# Mutating a nanobody against a FlgD Ig-like domain

The target is a FlgD Ig-like domain-containing protein from unclassified Elusimicrobiota.

Target sequence: MAALAILCAGTLRAEGNPVQYLPGMAASGGLPREIITDLTNYPNPFDSRKPGMEGQTLISYMLAKDAKVSVEVYGLLGHRVRSWEFTAGANGGRQGSNLITWDGTNDAGRKVSKGGYLAQIVIETPETTVTAVRKIGVIH

Starting nanobody, numbered sequentially rather than by an antibody scheme: QVQLQESGGGLVQPGGSLRLSCAASGTTIKNKPMGWYRQAPGKERELVASIFKQNVTVYAESVEGRFTISRDNVKNTLYLQMNSLKPEDTAMYYCRDMRDGSWGQGTQVTVSS

Every structure and every effect on binding described here comes from computation, not experiment.

## 1. Tyr59Asn

With Tyr59Asn, predicted binding weakens relative to the starting nanobody, which remains the reference. Tyr59, in CDR2, only grazes target Lys135, yet the variant cannot be placed reliably on the target. So marginal a contact does not explain the loss.

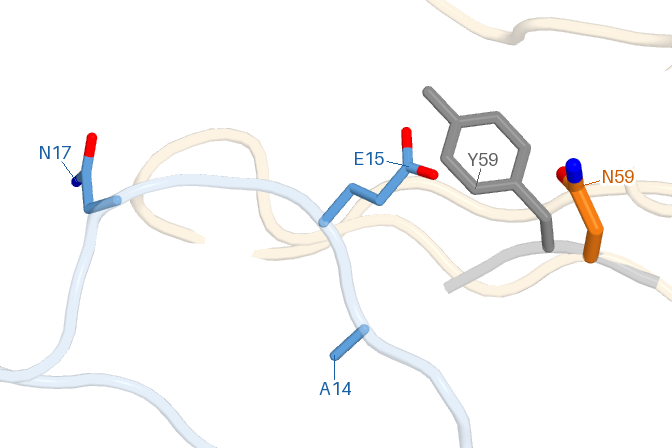
Tyr59Asn near target Ala14, Glu15 and Asn17, with the old side chain gray, the new one orange and target residues blue. Throughout, dashed lines are the polar contacts of just the one model drawn; only those that persist from model to model count as bonds in the text.

## 2. Phe52Asn and Thr57Val

Phe52Asn with Thr57Val presumably makes the nanobody a poorer binder than the reference. In CDR2, Phe52 lies against target Tyr74, Leu118, Gln120 and Val133, while Thr57 has no consistent partner. No dependable pose emerges. A small polar asparagine probably covers this largely hydrophobic patch badly, though the mutations are not tested separately.

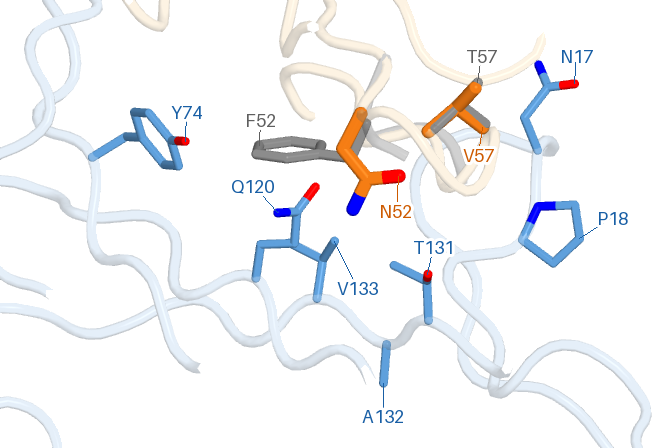
Phe52Asn and Thr57Val, overlaid on the reference pose, near target Tyr74, Gln120 and Val133.

## 3. Phe52Tyr and Gln54Tyr

If Phe52Tyr and Gln54Tyr go ahead, the reference is expected to stay the better binder. Tyrosine keeps the ring at 52 but adds a hydroxyl that may be awkward to bury. At 54 it replaces a CDR2 glutamine that hydrogen-bonds to target Thr129 and Thr131. The pose becomes uncertain, and either mutation could be responsible.

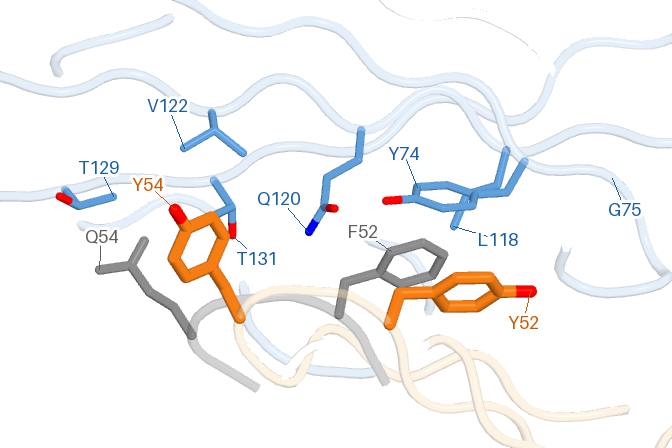
Phe52Tyr and Gln54Tyr among target Tyr74, Gln120, Thr129 and Thr131.

## 4. Arg96Val

For Arg96Val, the model predicts improved binding. Arg96, in CDR3, hydrogen-bonds to the backbone of target Leu77 and rests on Gly78; valine keeps only the latter contact.

The pose shifts, however. Framework Tyr37 gains a hydrogen bond to the backbone of target Gly75, binder Met98 forms a backbone-to-backbone bond with target Arg80, and binder Lys53 reaches target Thr131. The compact valine may let the nanobody settle better against the target loop. This variant becomes the reference.

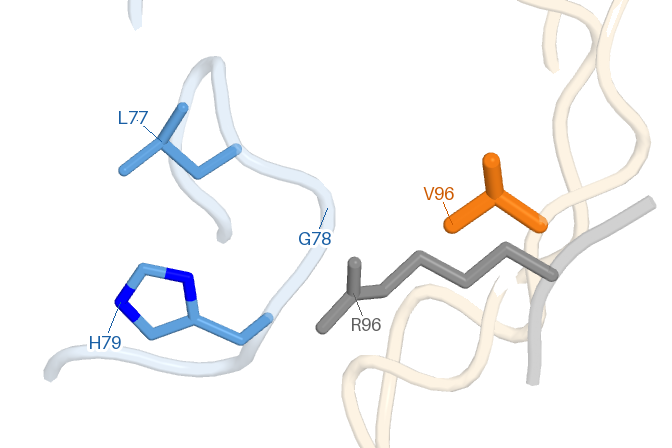
Arg96Val beside target Leu77, Gly78 and His79.

## 5. Val58Asp

With Val58Asp, computed binding holds about steady. This CDR2 position trades hydrophobic contact with target Leu118 and Val133 for a salt bridge to Lys135. The nanobody also moves, losing its Tyr37 bond to target Gly75 and its Met98 contact with target Tyr74. Gains and losses seem to cancel, and Val58 stays.

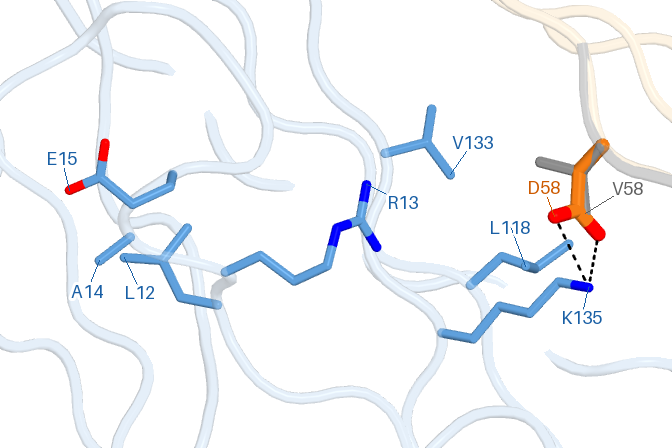
Val58Asp near target Leu118, Val133 and Lys135.

## 6. Thr57His and Val58Asp

Thr57His with Val58Asp presumably leaves the binder far inferior to the reference. Thr57 has no stable contact to lose, but the pair yields no credible pose. Since Asp58 alone is tolerated, suspicion falls on the histidine or on the combination.

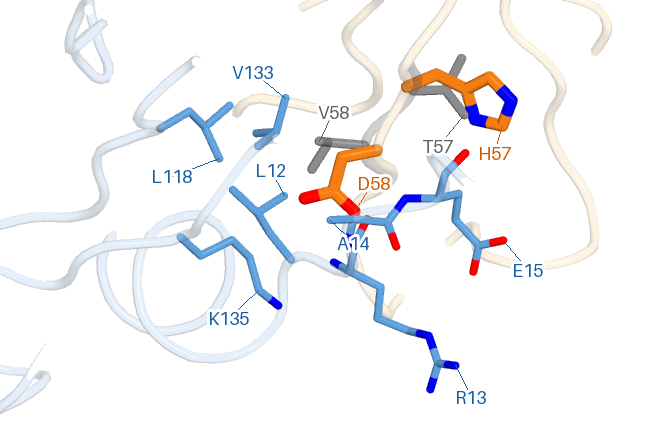
Thr57His and Val58Asp, overlaid on the reference pose, near target Glu15, Val133 and Lys135.

## 7. Pro33Ile and Val56Met

If Pro33Ile and Val56Met are made, the reference is predicted to bind far better than the variant. Pro33, in CDR1, sits against target Tyr74, and Val56, in CDR2, against target Thr131 and Val133. Both replacements are hydrophobic but larger and may crowd these contacts; the model finds no clear placement.

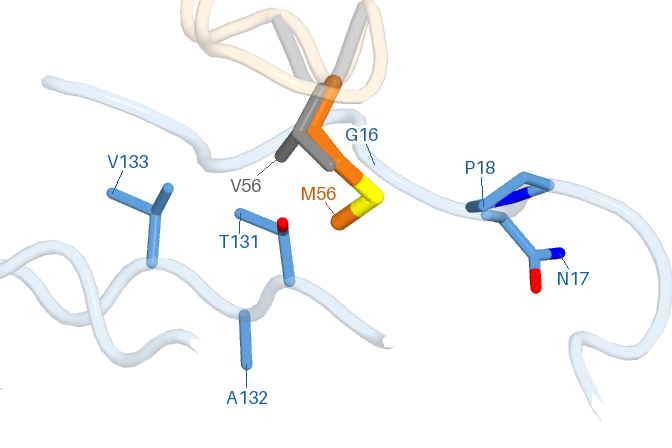
Val56Met, overlaid on the reference pose, near target Thr131, Ala132 and Val133.

## 8. Phe52Pro

The prediction for Phe52Pro is severely impaired binding, with no trustworthy pose. Here position 52 changes alone. Proline removes the ring that spans target Tyr74, Leu118, Gln120 and Val133, and it also restricts the backbone, so lost packing and a distorted CDR2 are both plausible causes.

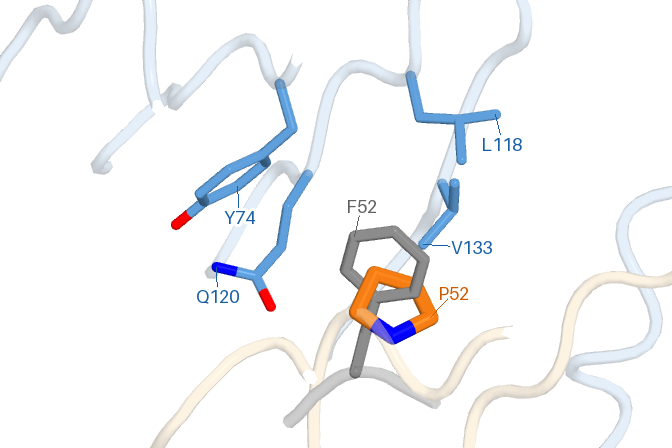
Phe52Pro, overlaid on the reference pose, facing target Tyr74, Leu118, Gln120 and Val133.

## 9. Tyr59Asn

With Tyr59Asn, now on the Val96 background, predicted binding is essentially unchanged, and the reference stands. Tyr59 has no lasting contact here, and asparagine merely brushes target Lys135. Compare variant 1: a mutation's effect can depend on the sequence around it.

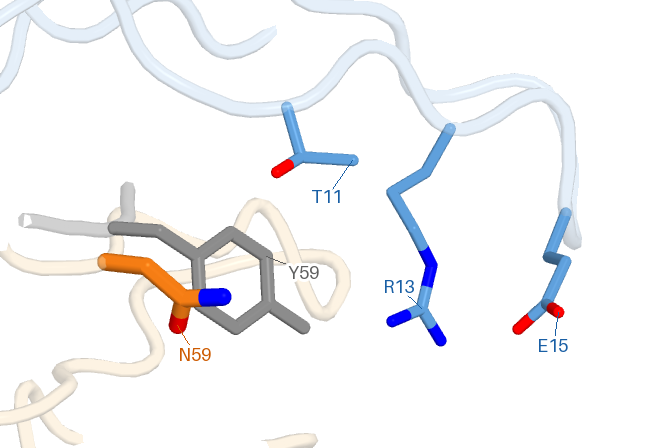
Tyr59Asn near target Thr11, Arg13 and Glu15.

## 10. Phe52Val and Val58Pro

Phe52Val with Val58Pro presumably gives a much poorer binder than the reference. Both original residues press on target Leu118 and Val133, and the variant has no convincing pose. Shrinking one while constraining the backbone at the other probably undermines this shared hydrophobic contact.

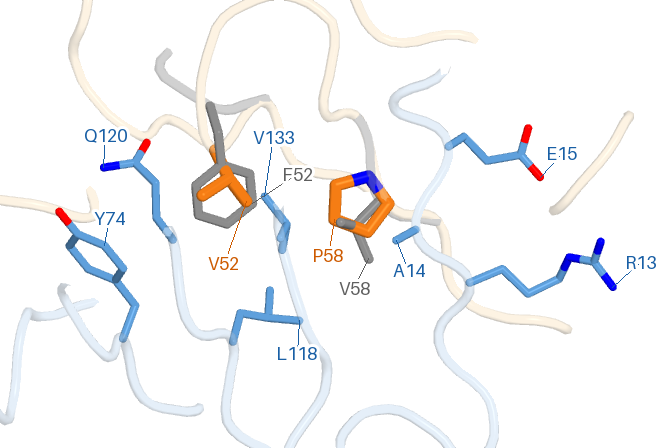
Phe52Val and Val58Pro, overlaid on the reference pose, near target Tyr74, Leu118 and Val133.

## 11. Pro33Leu and Gly101Val

If Pro33Leu and Gly101Val go ahead, the reference is expected to remain by far the stronger binder. Pro33 touches target Tyr74, while Gly101, in CDR3, bonds backbone to backbone with target Gly78. Such a close approach may leave no room for valine, but with the pose unresolved, neither mutation can be singled out.

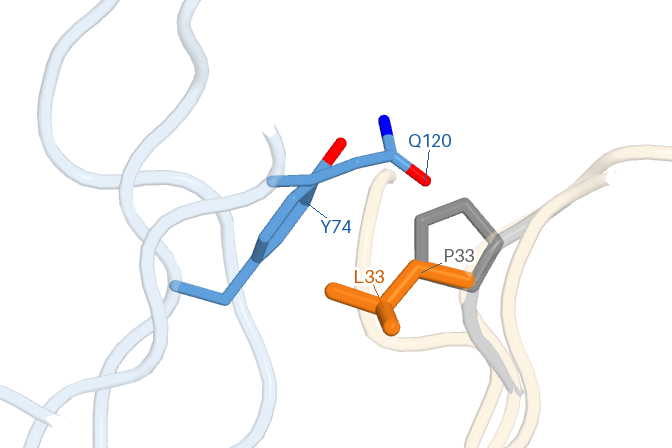
Pro33Leu, overlaid on the reference pose, beside target Tyr74 and Gln120.

## 12. Asp97Glu and Arg99Leu

For Asp97Glu with Arg99Leu, the model predicts sharply impaired binding and settles on no pose. In CDR3, Asp97 hardly reaches target Gly78, whereas Arg99 forms a salt bridge with target Glu72, despite the like charge of target Arg80 nearby. Leucine cannot make that bridge, a likely but unisolated cause.

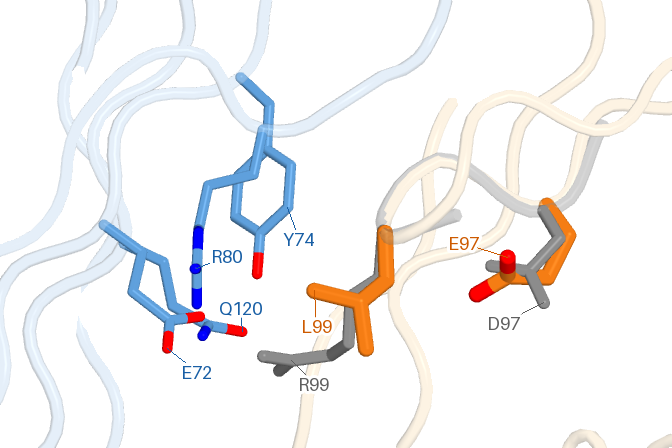
Asp97Glu and Arg99Leu near target Glu72, Tyr74 and Arg80.

## 13. Pro33Glu and Lys53Gln

With Pro33Glu and Lys53Gln, predicted binding improves. Where proline only packs against target Tyr74, glutamate packs against and hydrogen-bonds to both Tyr74 and Gln120. In CDR2, Gln53 keeps lysine's backbone bond to target Gln120 and contact with Val122, and adds a backbone bond to Thr131.

These polar contacts apparently outweigh the costs: Glu33 lies near the negative target Glu72, and binder Tyr37 and Gln54 lose their bonds to target Gly75 and Thr131, respectively. The pair shares the credit and enters the reference.

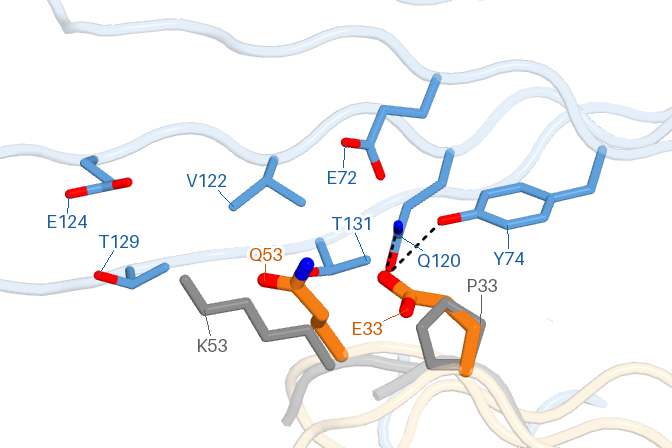
Pro33Glu and Lys53Gln among target Glu72, Tyr74, Gln120, Val122 and Thr131.

## 14. Asn55Asp and Thr57Arg

Asn55Asp with Thr57Arg presumably makes the binder superior to the reference. CDR2 position 55 has no regular partner before or after. Thr57, which in this reference bonds to the backbone of target Glu15, gives way to an arginine that just skims target Val19 and Gln20. Binder Tyr37 regains its bond to target Gly75, but the local contacts offer little explanation. Both mutations are carried forward.

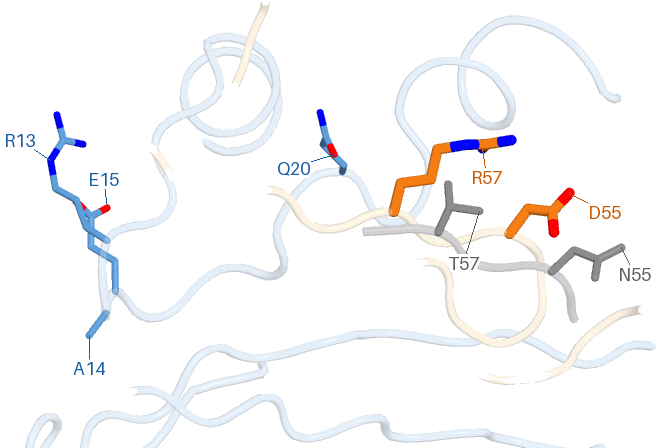
Asn55Asp and Thr57Arg near target Arg13, Glu15 and Gln20.

## 15. Glu33Phe and Gln54Thr

If Glu33Phe and Gln54Thr are introduced, the reference is computed to be much the better binder. Phenylalanine cannot reproduce the Glu33 hydrogen bond to target Gln120, and threonine may be too short to replace Gln54 against target Thr129 and Thr131. Without a reliable pose, both explanations remain tentative.

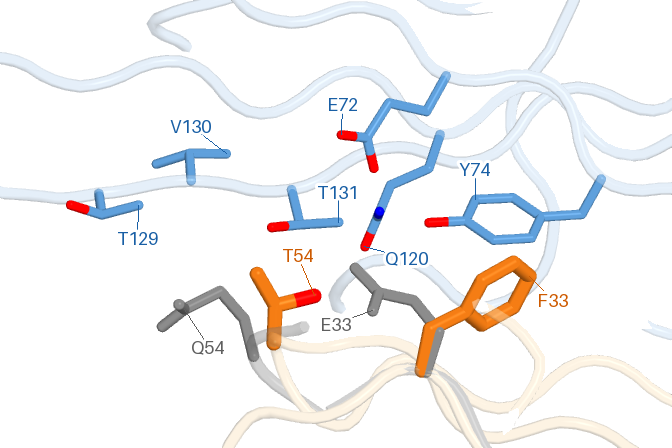
Glu33Phe and Gln54Thr, overlaid on the reference pose, near target Tyr74, Gln120, Thr129 and Thr131.

## 16. Gln54Gly

The model's result for Gln54Gly is greatly impaired binding. Glutamine lies across target Thr129 and Thr131, whereas glycine scarcely meets Thr131. The pose shifts and binder Tyr37 loses its bond to target Gly75, suggesting that the Gln54 side chain helps seat the whole nanobody.

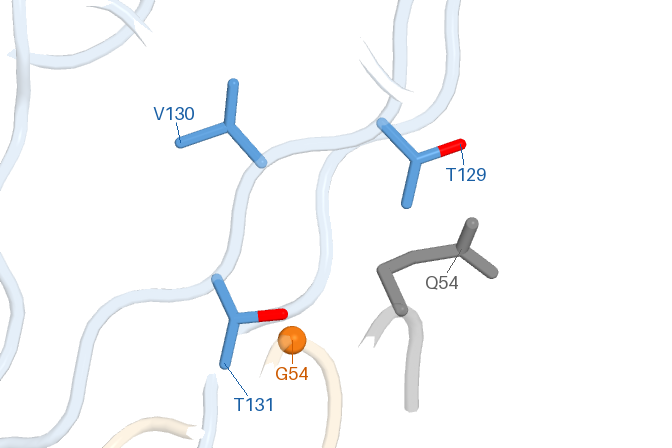
Gln54Gly beside target Thr129, Val130 and Thr131.

## 17. Gln53Tyr

With Gln53Tyr, predicted binding weakens sharply. Tyrosine retains the backbone bond to target Gln120 and the contact with Val122, but loses the packing on Gln120 and the bond to Thr131. The nanobody shifts, and new bonds from its Gln54 to the backbone of target Thr129 and Thr131 do not compensate. A rigid ring may fit here less well than flexible glutamine or lysine.

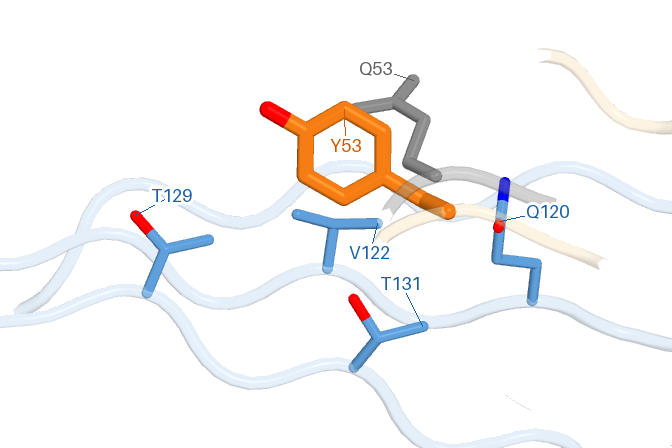
Gln53Tyr near target Gln120, Val122, Thr129 and Thr131.

## 18. Val56Trp and Arg99Asn

Val56Trp with Arg99Asn presumably makes the binder far worse than the reference, and its placement is uncertain. Tryptophan may overfill the space valine occupies against target Tyr21, Thr131 and Val133, while asparagine forfeits the salt bridge to target Glu72. Either could account for the drop.

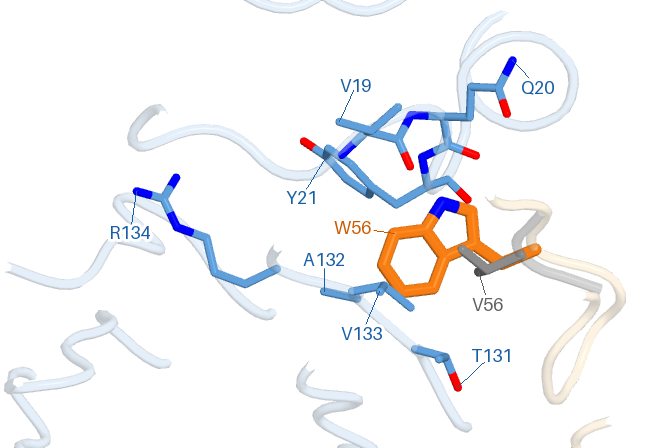
Val56Trp, overlaid on the reference pose, near target Tyr21, Thr131 and Val133.

## The resulting design

The best design is variant 14, carrying Pro33Glu, Lys53Gln, Asn55Asp, Thr57Arg and Arg96Val. It is predicted to bind far better than the starting nanobody, with moderate confidence in the modelled interface.

Final sequence: QVQLQESGGGLVQPGGSLRLSCAASGTTIKNKEMGWYRQAPGKERELVASIFQQDVRVYAESVEGRFTISRDNVKNTLYLQMNSLKPEDTAMYYCVDMRDGSWGQGTQVTVSS

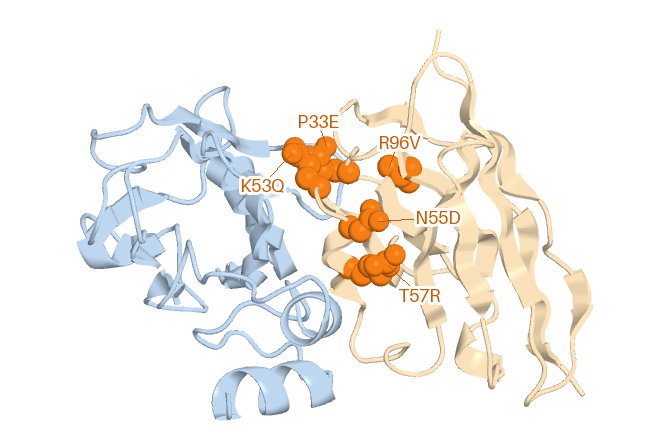
The final complex, with the target pale blue, the binder pale orange and side chains that differ from the start as orange spheres.

## What this target wants

On the target's strands, the predictions favor phenylalanine at binder position 52, covering target Tyr74, Leu118, Gln120 and Val133, flanked by compact valines at 56 and 58. Aspartate at 58 only breaks even. Around this core they favor polar side chains: Glu33 bonding to target Gln120, paired with Gln53, and Gln54 lying on target Thr129 and Thr131.

Along the target loop from Gly75 to Arg80, they favor valine over arginine at binder position 96, with Tyr37 and Met98 bonding to the target backbone. Binder Arg99 supplies a positive charge for target Glu72. Asp55 and Arg57 are favored as a pair, for unclear reasons.

The predictions argue against replacing Phe52, removing the side chain at 54 or putting tyrosine at 53. Larger hydrophobic residues at 33 or 56, valine at 101 and loss of Arg99 also look unfavorable, although these appear only in double mutants.